# Nanobody designs against aminopeptidase N

Target, aminopeptidase N from Mycobacteriales: MQRDPTAAGKRHAAQARAARPQFVVKDEAFTTVVEDDTLANATGRAMIAGIAAPGQGELLKPFARRYFQAIPGVWARRSGEVAQSVVIGLYPHWDISEQGITAAEEFLSDPEVPPALRRLVLEGQAAVQRSLRARNFDADG

Starting nanobody, numbered sequentially along its chain: QVQLVESGGGLVQVGGSLRLSCVVSGSGFSLSDLGWYRQAPGKRREMVADINPFGGINYAGSVKGRFTISRDNAKKTSYLQMNNVKPEDTGVYYCRLVYFKQYWGQGTQVTVSS

Predicted starting complex, target first:
Amino acid sequence: MQRDPTAAGKRHAAQARAARPQFVVKDEAFTTVVEDDTLANATGRAMIAGIAAPGQGELLKPFARRYFQAIPGVWARRSGEVAQSVVIGLYPHWDISEQGITAAEEFLSDPEVPPALRRLVLEGQAAVQRSLRARNFDADG
Amino acid sequence: QVQLVESGGGLVQVGGSLRLSCVVSGSGFSLSDLGWYRQAPGKRREMVADINPFGGINYAGSVKGRFTISRDNAKKTSYLQMNNVKPEDTGVYYCRLVYFKQYWGQGTQVTVSS
């Protein structure tokens, strides 16, 4: 079985580029993932991994709100598999704050949110809640 | 629960201008992709312009430079400014909103007279 090595190279390059700690890079990568309906799922997953590179929480703060602005469109326009990958992968795990938890609650308060999407956002919110509790426990310590 | 109501269509002379409006009721306007599509008799519905929640805009090549899409989140309204109209711009113009799924207006007729 012959694989296209330029496709793998393109995915690695996409991840590495999106991992660069520059706002313009994150903005372009985020925009591509949520707006380019022709983006292949494997490439999109690579870009998401780059965007979410460790240690960049301050840089990524503005994208937490943009996530909730973007996922209604992603859910509507993309296949279920791709939409699910984006919703899960771009969930703002870096935004460990009461504000981030409240943003998810505000999003979920809309009855138009489909049940499947609701469950995915609740899972992301729960992960942030656990992280926030862990942080608060350490601070009280 | 989301409803879209277009207005502003009608008869316009070649080279003239017309402004279409689409008022949205229901939730999610500020989080929605907004678009204008058109359908001429005997043809498929085609994209004219769209604008996403982030301000990103796309135009069909045939209208680029002549039409402008905009949004007013406070008024929950999408606009299509049509300038220098041509006979091929004749058709029914539909407002489209994307918010978890697609919503469409009933359409407004634009007729470009020579």

All structures and binding effects described here are computed predictions rather than measurements.

## Design 1: L31Y/N52H/Y99L

L31Y/N52H/Y99L ranks lower than the starting nanobody. Binder Tyr31 adds a hydrogen bond to target Gln69, and binder His52 rests against target Glu35 and Arg77. In CDR3, however, Leu99 gives up the tyrosine's contacts with target Asp110 and Glu112, and binder Ser27 and Tyr103 lose their hydrogen bonds to that acidic pair. These losses may outweigh the gains.

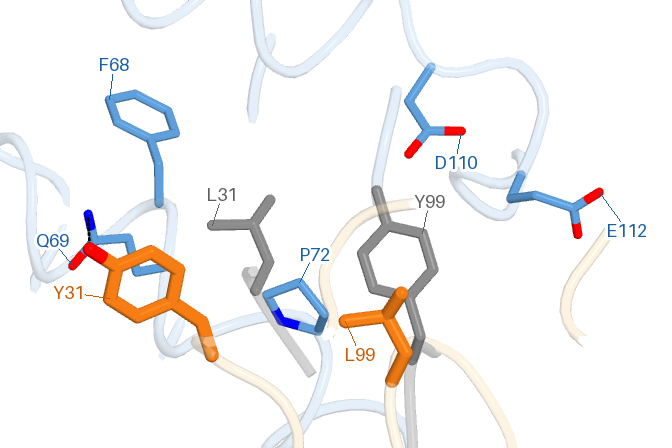
Y99L and L31Y near target Gln69, Pro72, Asp110 and Glu112, with old side chains gray, new ones orange and target residues blue. These views use one predicted model apiece and draw its polar contacts as dashes; the text counts only contacts that most of the models share.

## Design 2: F100E/K101V

With F100E/K101V, predicted affinity decreases sharply from the start. Binder Phe100 had nestled among target Pro72, Phe107, Glu112, Val113, Pro114 and Leu117, while binder Lys101 only grazed target Ala76. The variant cannot be placed reliably, but glutamate is probably a poor match for a largely hydrophobic pocket with an acidic rim.

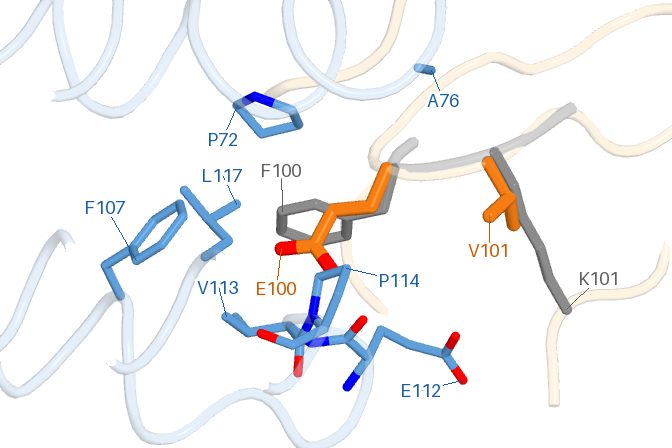
F100E/K101V laid onto the earlier design's pose, near target Pro72, Ala76, Phe107 and Leu117.

## Design 3: Y99L/F100V

Y99L/F100V ranks far lower than the start. Two aromatic CDR3 residues become smaller aliphatic ones, and the resulting binding geometry is uncertain. Leucine lacks the hydroxyl for bonding to target Asp110, and valine probably underfills the pocket, suggesting that hydrophobicity alone is not enough for this pair.

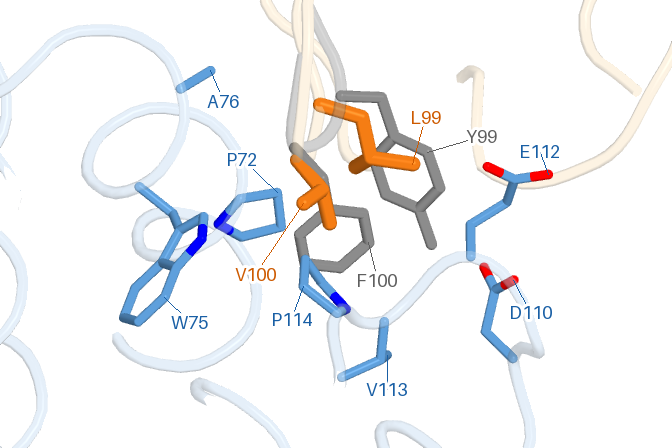
Y99L/F100V laid onto the earlier design's pose, near target Pro72, Asp110, Glu112 and Pro114.

## Design 4: L31R

L31R increases predicted affinity and becomes the best design so far. In CDR1, Leu31 lay against target Gln69, whereas Arg31 keeps that contact and also reaches target Pro72 and Phe107. No salt bridge appears, so the benefit may come from the longer side chain covering more surface.

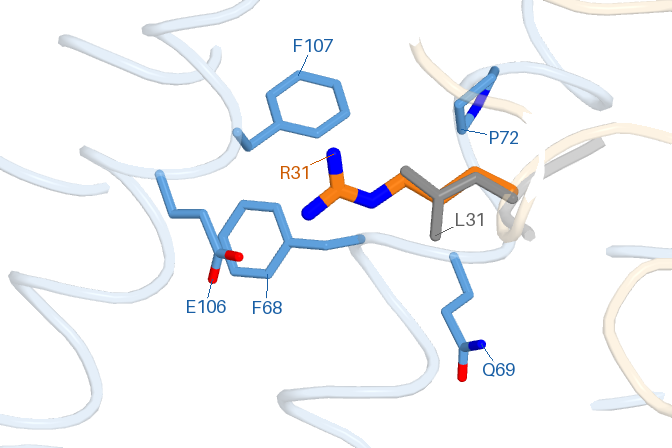
L31R beside target Phe68, Gln69, Pro72, Glu106 and Phe107.

## Design 5: S27W/G28P/F54Y

S27W/G28P/F54Y ranks far lower than the L31R design. Binder Trp27 trades serine's hydrogen bond to target Asp110 for contact with Glu112, and binder Pro28 has no lasting partner. In CDR2, Phe54 had covered target Arg66, Gln69 and Ala70, but Tyr54 retains only Gln69. Binder Arg31 leaves target Pro72 and Phe107 for a salt bridge with Asp110. Both loops are disturbed, and no single mutation can be blamed.

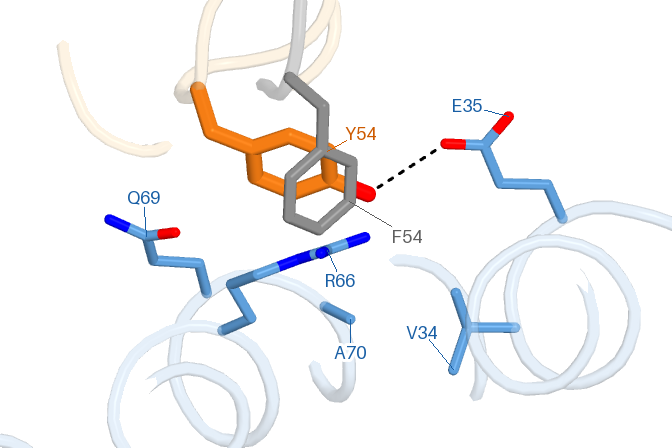
F54Y beside target Glu35, Arg66, Gln69 and Ala70.

## Design 6: D33N

Predicted affinity decreases when D33N is added to the L31R design. Binder Asp33 formed a salt bridge with target Arg77, while the neutral Asn33 makes no stable contact. The side chains are similar in size, so the missing charge is the likely cause in this background.

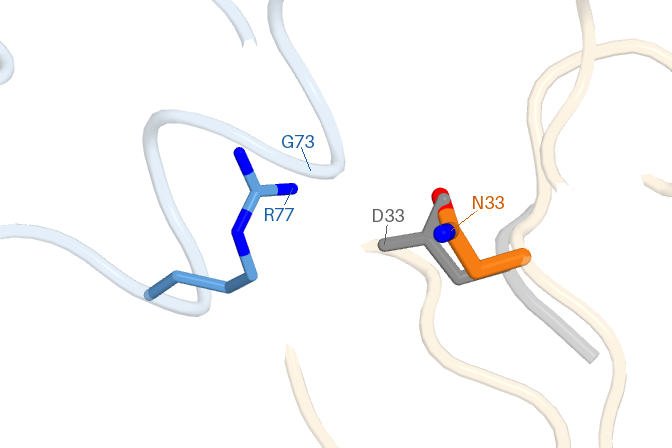
D33N beside target Gly73 and Arg77.

## Design 7: R31K/F100Y

R31K/F100Y ranks far lower than the best design so far. Both mutations look conservative, yet no dependable model of the complex emerges. Binder Lys31 may not reproduce arginine's contacts with target Pro72 and Phe107, or the hydroxyl of binder Tyr100 may be costly to bury in the pocket. Neither possibility is isolated here.

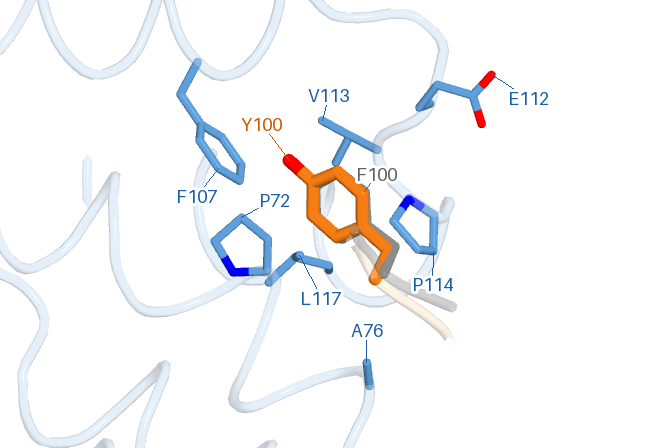
F100Y with target Pro72, Phe107, Val113, Pro114 and Leu117.

## Design 8: G28N

G28N causes a large decrease in predicted affinity relative to the L31R design. Binder Gly28 only brushed target Asp110, and Asn28 does little more. The losses lie elsewhere: binder Ser27 and Tyr103 no longer hydrogen-bond to target Asp110 and Glu112, and binder Arg31 leaves target Pro72. In this sequence, glycine may permit a loop shape that asparagine disfavors.

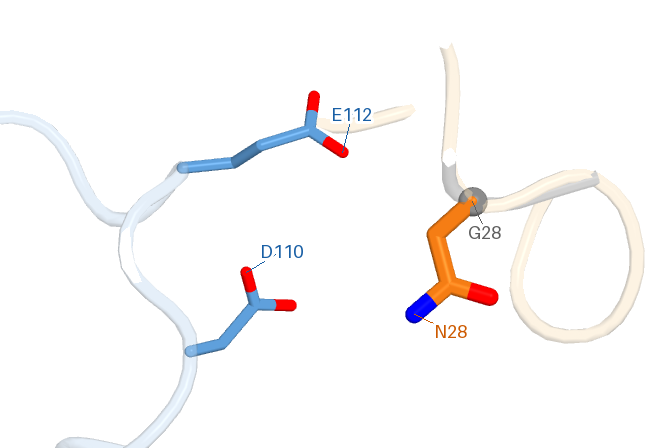
G28N near target Asp110 and Glu112, with the old binder laid onto the new pose.

## Design 9: G28R/D33W

G28R/D33W ranks lower than the L31R design. Binder Arg28 gains a salt bridge with target Asp110, while binder Trp33 lies against target Glu35 and Arg77 at the expense of the original salt bridge. Binder Ser27 loses its hydrogen bond, and binder Arg31 withdraws from target Pro72 and Phe107. The new interactions apparently fail to repay those displaced.

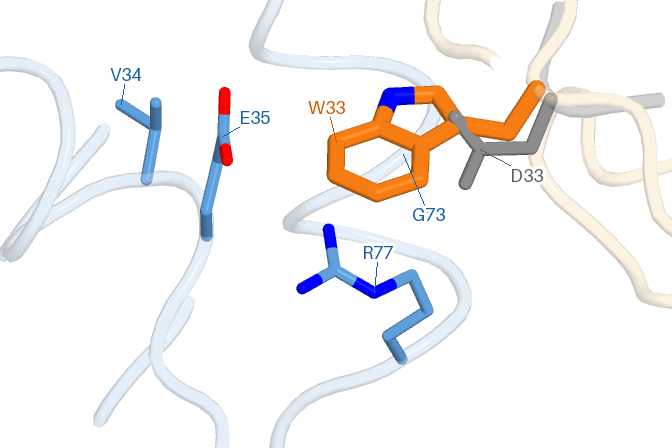
D33W beside target Val34, Glu35, Gly73 and Arg77.

## Design 10: S27K/P53I/F100W

Adding S27K/P53I/F100W to the L31R design greatly decreases predicted affinity. Binder Trp100 occupies the pocket and hydrogen-bonds to target Asp110, but lacks phenylalanine's backbone hydrogen bond with target Pro72. Binder Ile53 gains contact with target Gln69 and Ala70. In CDR1, Lys27 loses serine's bond, Arg31 leaves target Pro72 and Phe107, and binder Asp33 sits near the like-charged target Glu35. The larger residues may shift the binder's seating.

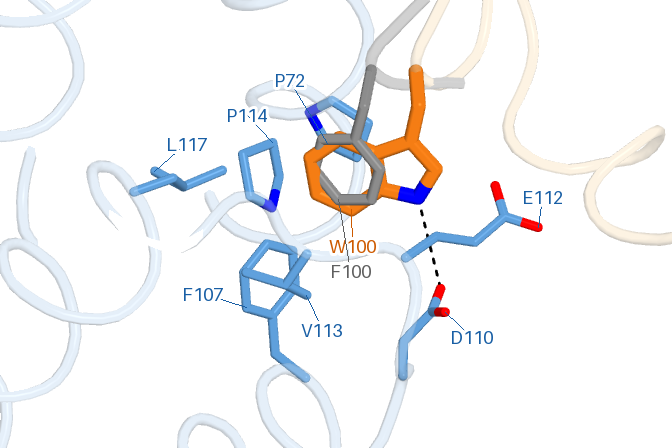
F100W among target Pro72, Phe107, Asp110, Pro114 and Leu117.

## Design 11: P53V/G56S

P53V/G56S ranks higher than the L31R design, and both mutations are carried forward. In CDR2, Val53 settles against target Gln69, which proline scarcely reached, while position 56 has no consistent contact before or after. Binder Arg31 loses contact with target Pro72. A closer fit at Gln69 or altered loop flexibility could explain the gain, which belongs to the pair.

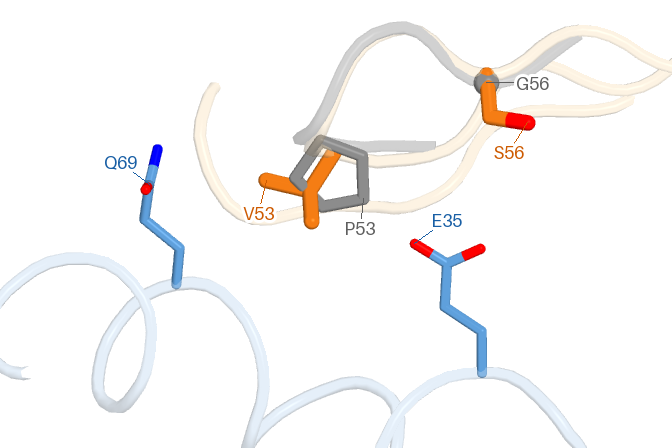
P53V/G56S near target Glu35 and Gln69.

## Design 12: S56N/Y99V/F100W

Against the new best design so far, S56N/Y99V/F100W ranks lower. Binder Trp100 now preserves both the pocket contacts and the backbone bond to target Pro72, and binder Asn56 just skims target Glu35. Binder Val99 abandons tyrosine's interactions with target Asp110 and Glu112. That is a plausible cost, even though binder Arg31 picks up a salt bridge to Asp110.

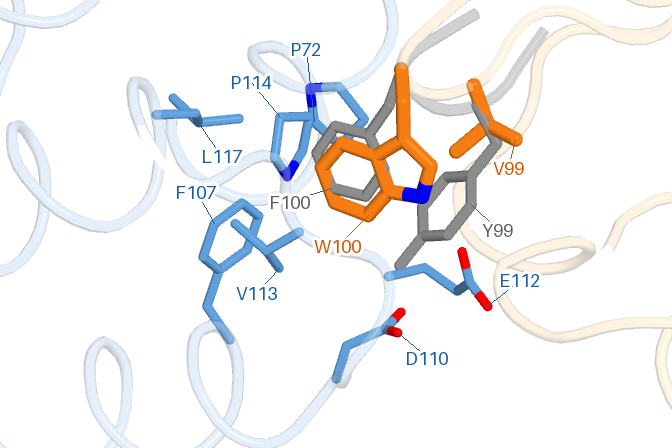
Y99V and F100W among target Pro72, Phe107, Asp110 and Glu112.

## Design 13: R31L/D33N

R31L/D33N leaves predicted affinity about unchanged and is not kept. Binder Leu31 touches target Gln69 and Phe107, whereas arginine in this background lay against Phe107 alone. Binder Asn33 again forfeits the salt bridge to target Arg77. Designs 4 and 6 would suggest a decrease, so leucine's fit here may compensate, and both positions seem to depend on context.

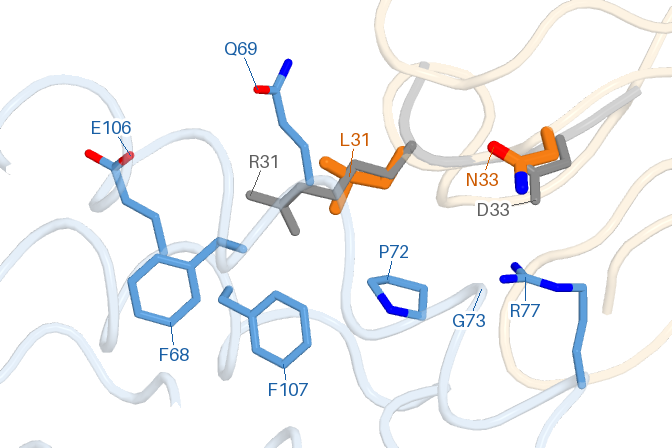
R31L/D33N near target Gln69, Pro72, Arg77 and Phe107.

## Design 14: S27H/G28Y/K101M

S27H/G28Y/K101M ranks lower than the best design so far. Binder Tyr28 leans on target Asp110, but binder His27 loses the hydrogen bond to it. Binder Met101, like lysine, hardly meets target Ala76. Contacts from binder Arg31 to target Phe107 and from binder Tyr99 to target Glu112 also disappear, perhaps because a bulkier CDR1 displaces its neighbors.

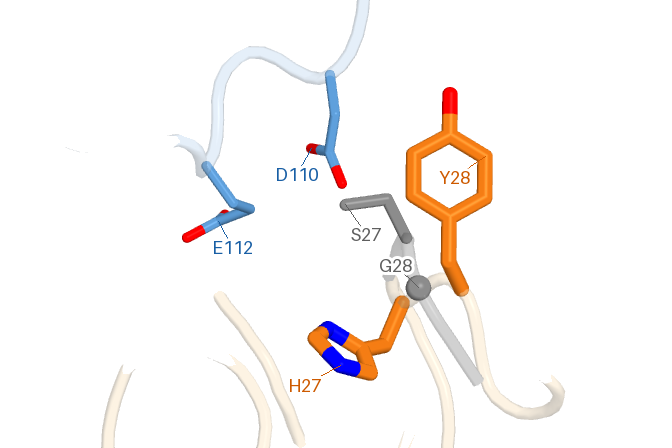
S27H and G28Y beside target Asp110 and Glu112.

## Design 15: L34V/V98I/Q102E

Predicted affinity increases with L34V/V98I/Q102E, and all three mutations are retained. Binder positions 34 and 102 make no persistent target contact before or after, and binder Ile98, like valine, only grazes target Gly73, Ala76 and Arg77. Binder Arg31 regains target Pro72. The mutated residues' own contacts do not explain the gain, which may be indirect.

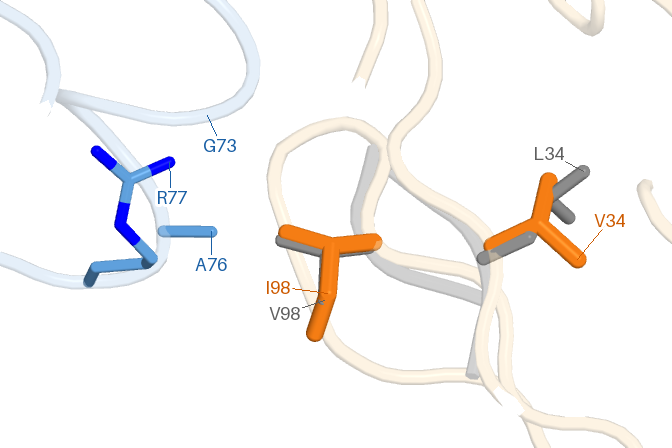
V98I and L34V with target Gly73, Ala76 and Arg77.

## Design 16: G28N/S32V

G28N/S32V ranks higher than design 15 and becomes the best design so far. Neither new side chain steadily engages the target. Binder Arg31 gains contact with target Phe68, while binder Ser27 loses its bond to target Asp110. G28N alone ranked far lower in design 8, so binder Val32 or the mutations retained since then may help CDR1 accommodate asparagine.

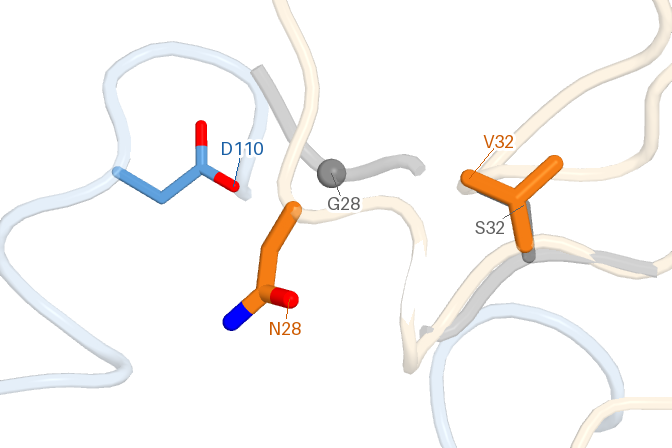
G28N/S32V with target Asp110.

## Design 17: S56T

S56T ranks about level with design 16 and is not carried forward. Serine and threonine at binder position 56 both make only glancing contact with target Glu35, so the extra methyl group seems to have little to act on.

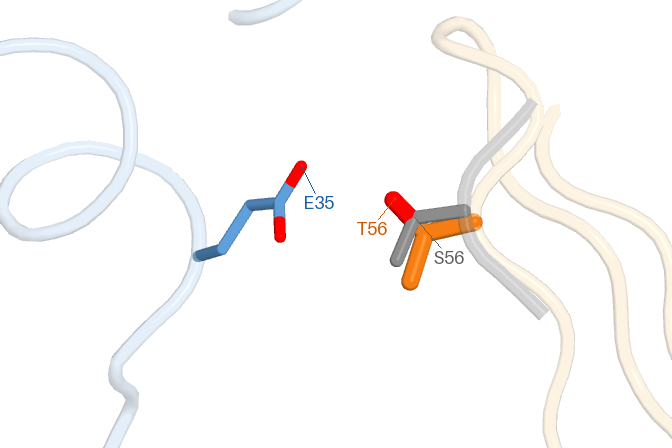
S56T beside target Glu35.

## The final design: G28N/L31R/S32V/L34V/P53V/G56S/V98I/Q102E

Design 16 is the best overall, ranking far higher than the start with a confidently predicted interface.

Final sequence: QVQLVESGGGLVQVGGSLRLSCVVSGSNFSRVDVGWYRQAPGKRREMVADINVFGSINYAGSVKGRFTISRDNAKKTSYLQMNNVKPEDTGVYYCRLIYFKEYWGQGTQVTVSS

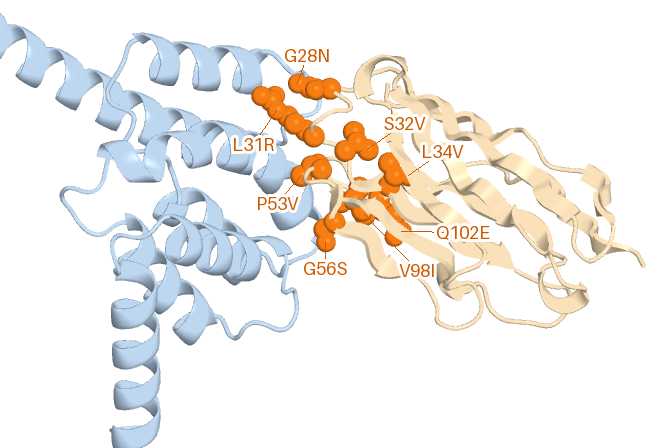
The whole final complex, with the target pale blue, the binder pale orange and side chains that differ from the start as orange spheres.

## What this target wants from a binder

The predictions favor an aromatic anchor in CDR3. Binder Phe100 fills the pocket formed by target Pro72, Phe107, Glu112, Val113, Pro114 and Leu117, and its backbone bonds to that of Pro72. Binder Tyr99 and Tyr103 donate hydrogen bonds to target Asp110 and Glu112, respectively. Every design replacing Tyr99 or Phe100 ranks lower, although each carries more than one mutation.

Along the target helix, the predictions favor close packing: binder Arg31 against target Phe68 and Gln69 and the nearby Phe107, binder Val53 against Gln69, and binder Phe54 across target Arg66, Gln69 and Ala70. Polar contacts complete the site, with binder Asp33 paired to target Arg77 and binder Asn52 hydrogen-bonded to target Glu35. Arginine at 31 and an acid at 33 are preferences, since replacing both together can be neutral.

The predictions disfavor designs that shrink the CDR3 aromatics, put a polar or larger side chain at binder position 100, or crowd positions 27 and 28 with bulky residues. New salt bridges to target Asp110 appear only in lower-ranking designs that also lose established contacts. The favored route is to preserve the aromatic anchor and make modest changes around it, including at residues that do not touch the target, judging each in its current sequence background.